The starting design was a 91-residue minibinder that rested mainly on its second helix against a bacterial kynurenine formamidase, at a site made largely of loops and helices. All structures and outcomes described here were computed, and none was measured in a lab.

Target sequence: MRIYDISVPIRSRTPVYPGDPPISIETWMALARGDVANVSQLRFGAHTGTHVDAPAHFISDGMKAEDLPLEALIGEAVVVEVPEEERAIEVSFLEKQDLPRYGRILFRTRNSSWWKNGTDRFREDYVYLTPEAARALVERGTLLVGIDYLSIEGYGSTDFPTHKILLNNGVVIVEGLNLSEVPGGIYELVCLPLLIAEGAGDGAPARAVLIERARSE

Starting binder sequence: LKEQFPLAVQGEEYKRKAKRIARNARDGEGLFLANQFYNVAIKNYNLFKRVEREYDSMSEEEREEAEAKLREYEARIERLLEELERREREQ

Predicted structure:
Amino acid sequence: MRIYDISVPIRSRTPVYPGDPPISIETWMALARGDVANVSQLRFGAHTGTHVDAPAHFISDGMKAEDLPLEALIGEAVVVEVPEEERAIEVSFLEKQDLPRYGRILFRTRNSSWWKNGTDRFREDYVYLTPEAARALVERGTLLVGIDYLSIEGYGSTDFPTHKILLNNGVVIVEGLNLSEVPGGIYELVCLPLLIAEGAGDGAPARAVLIERARSE
Amino acid sequence: LKEQFPLAVQGEEYKRKAKRIARNARDGEGLFLANQFYNVAIKNYNLFKRVEREYDSMSEEEREEAEAKLREYEARIERLLEELERREREQ
């Protein structure tokens, strides 16, 4: 059994989507200062690092993150390798892939190289999913879509059609994945958002892993 | 209002039903249908509650728009319930 941690570390310098809350990680108590324990205080947005979007993020009266079905967040997933020259995931690319129906689909793009290299700045030129490709995934009954940057939406969007298409159709969105060490293939996904049961319910940070079991194939 | 939108008053029961169905799903299609059912049931319930709370302050146009959306959600719920029941009979 091999476990890939596909999460982005949360540090004060980890990029955030422009306009989102900044990351603060502060020492509340420290052994080095003679305190009895080390205690940290964490303050950051629900869409920081590796995180799950809930329908409530964009949809009035939408499902909240606390209500997302764990059964959609845990199960077989396919990692799709997107060639480095692709700047957007379009329908034409999806048509060339052997994508499952009712599957969990994670896109490994050139975005993952930025996480591997430890870039501290937000990149506007990230690879994203087009609205038409989102519709195609919905038509396949896709349960979950994952992307290896802080947004699945093209930068500069004002109406967020990719998010709305996915979320209005009950597709779970996972953003901020680091897939740099993961070959294309089939894995068991475990993506566990924090059970934040208050506020707008728009999303939650998560720890995400892929499990590769010993094959009997 | 409750008589017009009988499915909306069952919102909490439908949320529990959807979660149970998702937990017991035997394949990806079953899970997809359960997620679709959950999503539309919660939208319907939440919209109904907002309309019920704000009805007297809504314009006639706002009332008509909200009621049309409630009708749309109830039609979707009915179709999803029929499909979910069909799948149960075939199990």

Near the beginning of helix 2, binder E29, L31 and F32 covered a patch formed by target E71, Y102, G141 and L143. Further along, binder Y38 and I42 lay against target M63, binder K43 hydrogen-bonded to target N168, and binder N46 and R50 met target D61. From helix 1, binder K19 made a salt bridge with target D67. Each variant was made from, and compared with, the best binder so far, called the parent sequence.

With F32I, affinity for the target was predicted to fall sharply. Binder F32 had rested against target Y102, G141 and L143, whereas the isoleucine variant could not be placed reliably on the target. A shorter, branched side chain probably could not cover this patch as a flat ring did. F32 was retained.

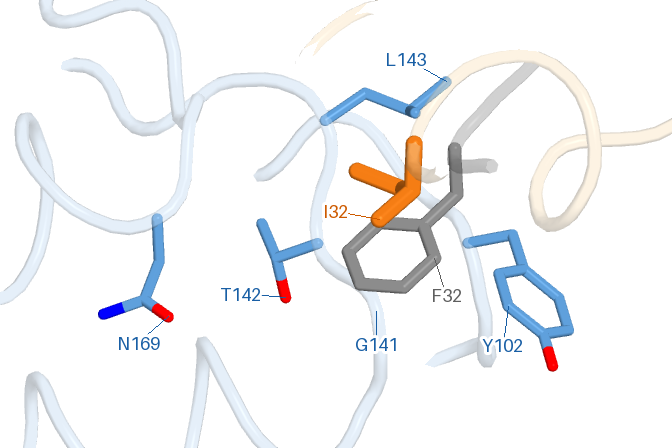
F32I beside target Y102, G141 and L143, with the old side chain in gray, the new one in orange and target residues in blue. Only one of the repeated predictions is pictured each time, with dashes for its possible hydrogen bonds; the text follows the consensus of the predictions, so the two can differ.

Predicted affinity for the variant combining E29N and L31F went down steeply. In the parent sequence, binder E29 touched target Y102, and binder L31 lay against target E71 and L143. The variant had no dependable binding pose. The bulkier ring may have fitted poorly, but neither substitution was tested alone, and both were dropped.

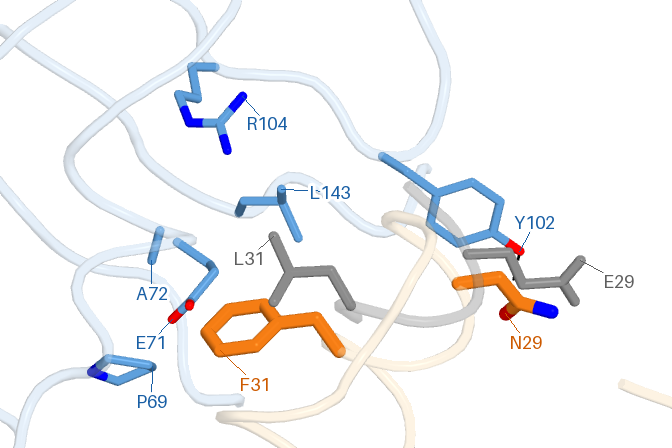
E29N and L31F near target E71, Y102, R104 and L143.

Modelled engagement of the target by the F32W variant intensified. Binder W32 met the same target residues as the phenylalanine, Y102, G141 and L143, and its broader ring system probably covered them more fully. Elsewhere, binder K15 gained a salt bridge with target D67, and binder N39 reached target G170. This variant became the parent sequence.

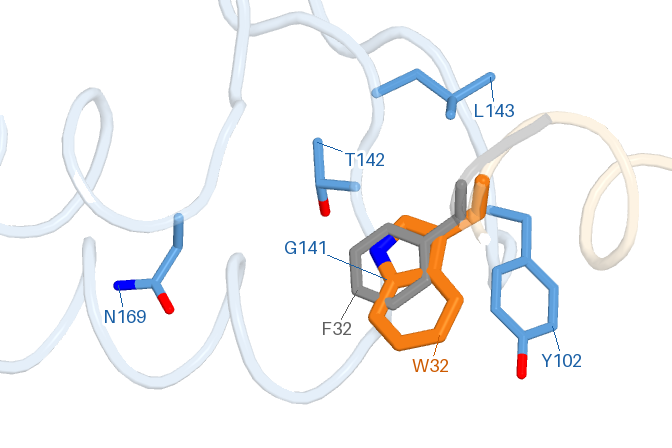
F32W with target Y102, G141, T142 and L143.

With N46R, affinity was expected to decrease. Binder N46 had leaned on target D61 and hydrogen-bonded to its backbone. The arginine bonded to the backbone of target G62 instead and brought its positive charge close to target K64, a likely source of repulsion. Binder N39 also lost touch with target G170. The substitution was not kept.

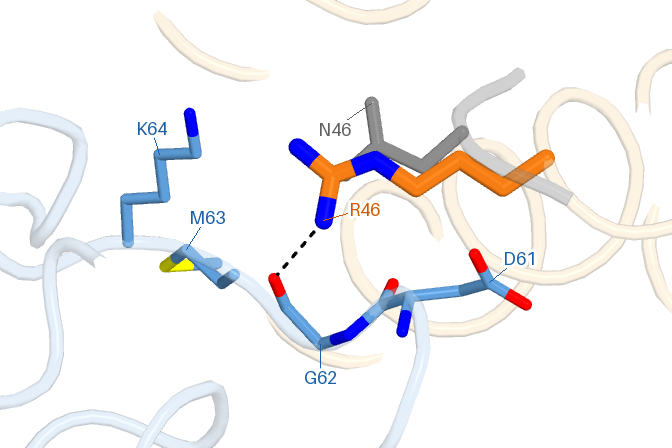
N46R beside target D61, G62, M63 and K64.

Predicted affinity for the variant carrying N46V and R50N dropped by a wide margin. Binder V46 still touched target D61, but its side chain could not hydrogen-bond to the backbone. The short, neutral N50 gave up the arginine's salt bridge to that same aspartate and found no lasting partner. Binder N35 and N39 also parted from target P69 and G170, respectively. Losing the polar hold on target D61 was a plausible cause, though the share of each substitution remained unknown. The parent sequence stood.

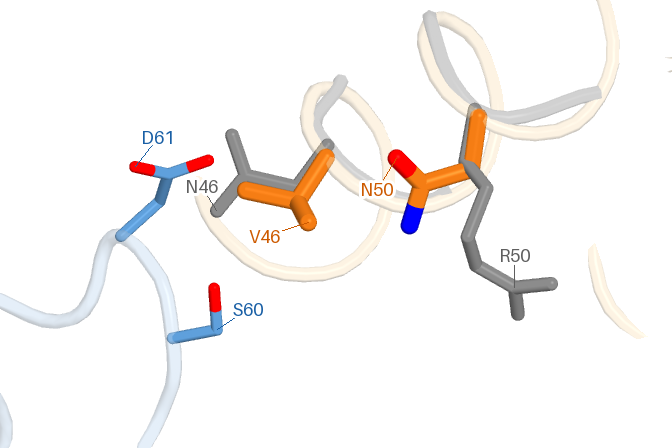
N46V and R50N near target S60 and D61, with the old binder laid onto the new pose.

Computed engagement by the G28I variant waned. Binder G28 had only grazed target Y102, while the isoleucine settled against target Y102 and L143, and binder W32 gained a hydrogen bond to the backbone of target G141. These added contacts did not explain the decline. Glycine was retained.

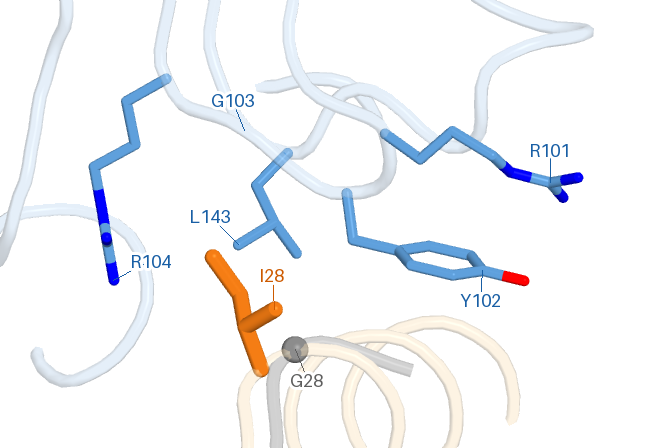
G28I beside target R101, Y102, R104 and L143.

With K43M, affinity was predicted to increase. Binder K43 had hydrogen-bonded to the backbone of target N168, whereas the methionine merely brushed target D61, G62 and N168, so the contacts offered no clear reason for the gain. One possibility was that a neutral side chain cost less than a charged one to shield partly from water. K43M joined F32W in the parent sequence.

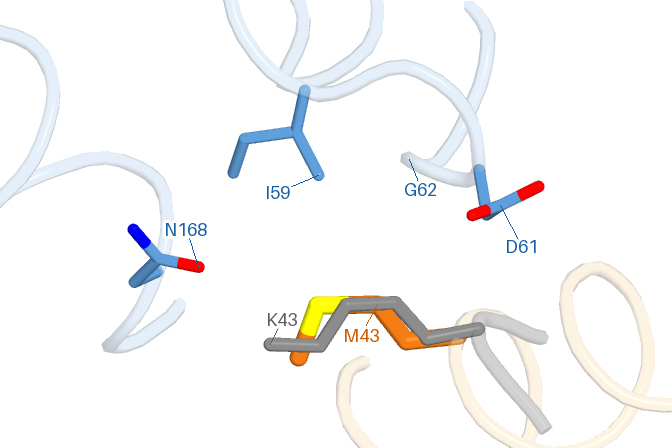
K43M among target I59, D61, G62 and N168.

Predicted affinity for the L47E variant went down. Binder L47 had lain against target D61, and the glutamate kept that contact while placing negative charges side by side. Binder R50 lost its salt bridge to the aspartate, which instead paired with binder K69 and hydrogen-bonded to binder Y73. The new partners apparently did not offset the repulsion and the lost bridge, and leucine stayed.

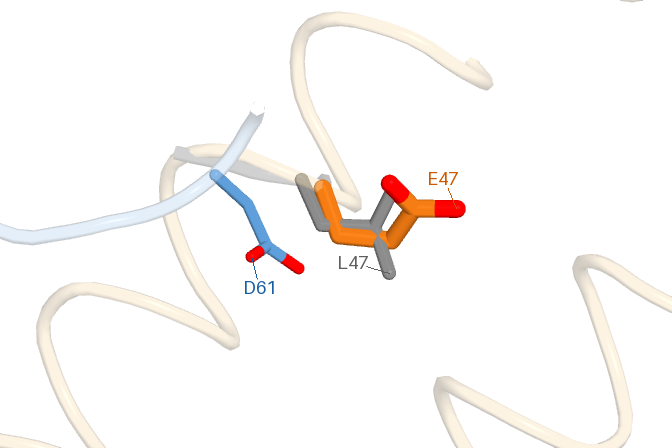
L47E next to target D61.

Modelled engagement by the I42V variant persisted essentially unchanged. Both isoleucine and valine at binder position 42 rested on target M63, suggesting that the extra carbon of isoleucine added little. The parent sequence kept I42.

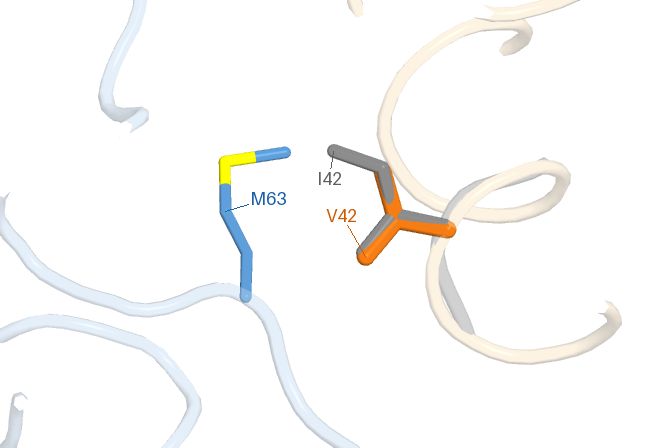
I42V next to target M63.

With N35I and Y38L together, affinity was expected to rise. Binder N35 had contacted target P69, and the isoleucine extended this to target A72 and G170. Binder L38 preserved the tyrosine's packing against target M63 and P69 but gave up its contact and backbone hydrogen bond with target D67. That aspartate now formed a salt bridge with binder K19 and touched binder I42, while binder A22 left target E71. Aliphatic side chains probably suited this largely nonpolar stretch, although the gain could not be assigned to either substitution. Both were carried forward.

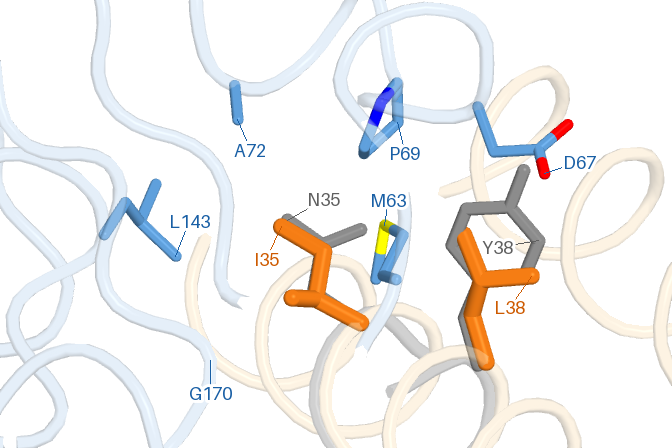
N35I and Y38L with target M63, D67, P69, A72 and G170.

Predicted affinity for the L38N variant declined. Where binder L38 had sat against target M63 and P69, the asparagine only skimmed target M63 and D67. Binder K19 and I42 lost their contacts with target D67, and binder N39 lost target M63, though binder A22 regained target E71. A small polar amide was probably a poor partner for methionine and proline. Leucine remained in the parent sequence.

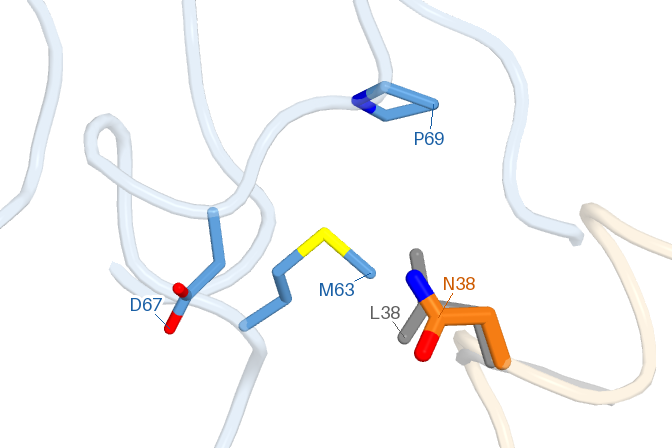
L38N beside target M63, D67 and P69.

Computed engagement by the variant with L31Q and N39H weakened. Binder Q31 traded the leucine's packing against target E71 and L143 for a hydrogen bond to target R104. Binder H39 kept the asparagine's contact with target G170 and its hydrogen bond to the backbone of target N168, but lay against target P55 and N168 in place of M63. Lost nonpolar contact at either position could have been responsible. Neither substitution was adopted.

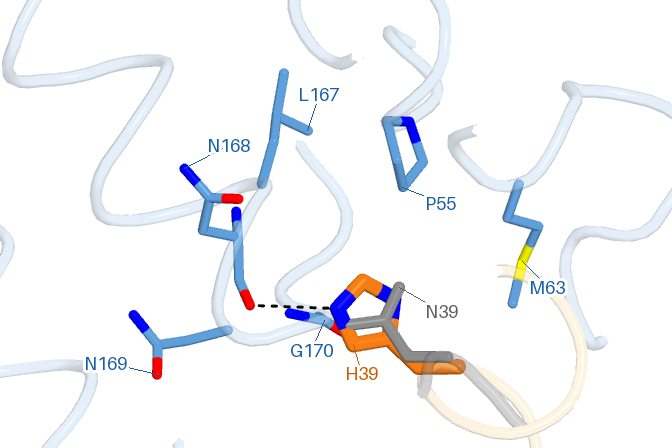
N39H among target P55, M63, N168 and G170.

When I42V was tried again, now alongside I35 and L38 in the binder, affinity was predicted to stay about level. The valine held on to target M63 but lacked the isoleucine's contact with target D67, which therefore seemed to matter little. The parent sequence was unchanged.

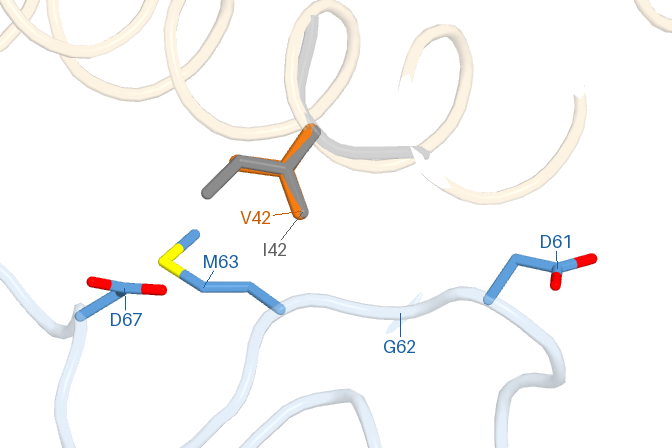
I42V with target D61, G62, M63 and D67.

Predicted affinity for the G28S variant stayed about the same. The serine made fuller contact with target Y102 than the glycine had, and binder E29 gained a hydrogen bond to that tyrosine. However, binder L31 lost target L143 and binder I42 lost target D67. These changes may have cancelled out, and glycine was kept.

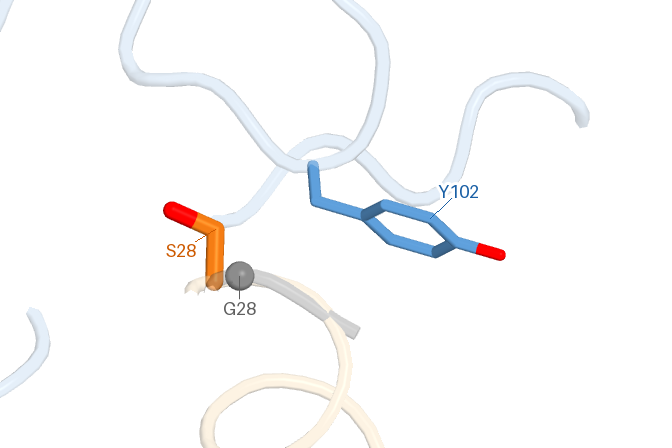
G28S next to target Y102.

Modelled engagement by the I35H variant diminished. Binder I35 had spanned target P69, A72 and G170. The histidine still touched the proline and hydrogen-bonded to the backbone of target G170, but no longer reached target A72. Although binder W32 also gained a hydrogen bond to the backbone of target G141, the polar additions seemingly did not replace the isoleucine's nonpolar fit. The substitution was set aside.

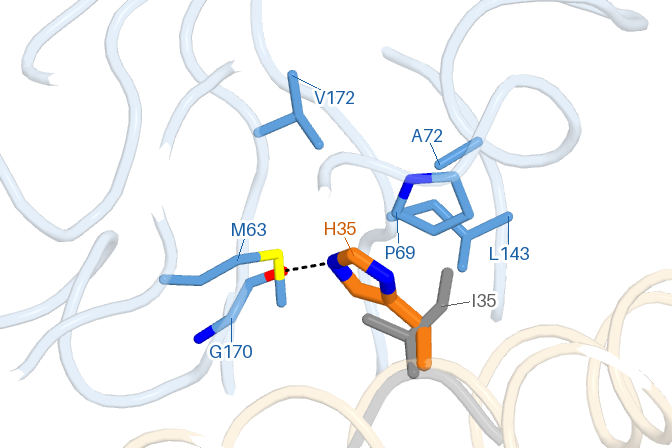
I35H among target P69, A72, L143 and G170.

The best design overall carried F32W, N35I, Y38L and K43M. Its predicted binding was far better than that of the starting design, and its interface was modelled with confidence.

Final binder sequence: LKEQFPLAVQGEEYKRKAKRIARNARDGEGLWLAIQFLNVAIMNYNLFKRVEREYDSMSEEEREEAEAKLREYEARIERLLEELERREREQ

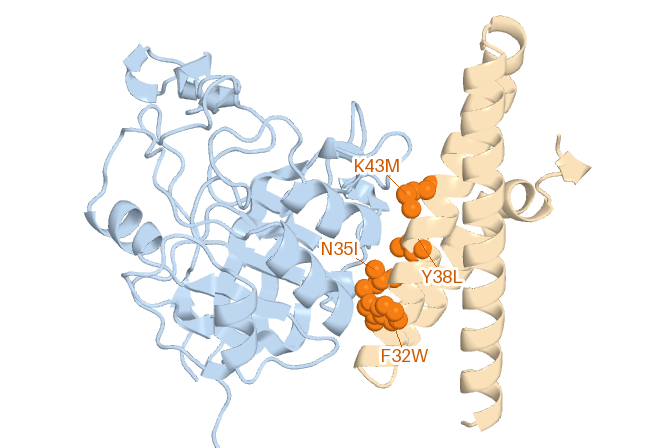
The whole final complex, with the target in pale blue, the binder in pale orange and side chains that differ from the start as orange spheres.

Against this target, the predictions favored a helix with a nonpolar face followed by a polar grip on target D61. Binder position 32 did best with a large aromatic side chain against target Y102, G141 and L143, with tryptophan ahead of phenylalanine and isoleucine far behind. In the middle of the face, the favored side chains were aliphatic: binder I35 over target P69, A72 and G170, binder L38 against target M63 and P69, and either isoleucine or valine at binder position 42. Methionine was preferred to lysine at binder position 43, and glycine or serine to isoleucine at position 28.

The predictions also favored keeping binder N46, L47 and R50 around target D61, where they supplied a backbone hydrogen bond, uncharged packing and a salt bridge. The case for binder R50, like that for binder E29, L31 and N39, rested on paired substitutions. The changes to avoid were polar replacements such as histidine at binder position 35 or asparagine at 38, and like charges across the interface, whether arginine at binder position 46 near target K64 or glutamate at binder position 47 beside target D61.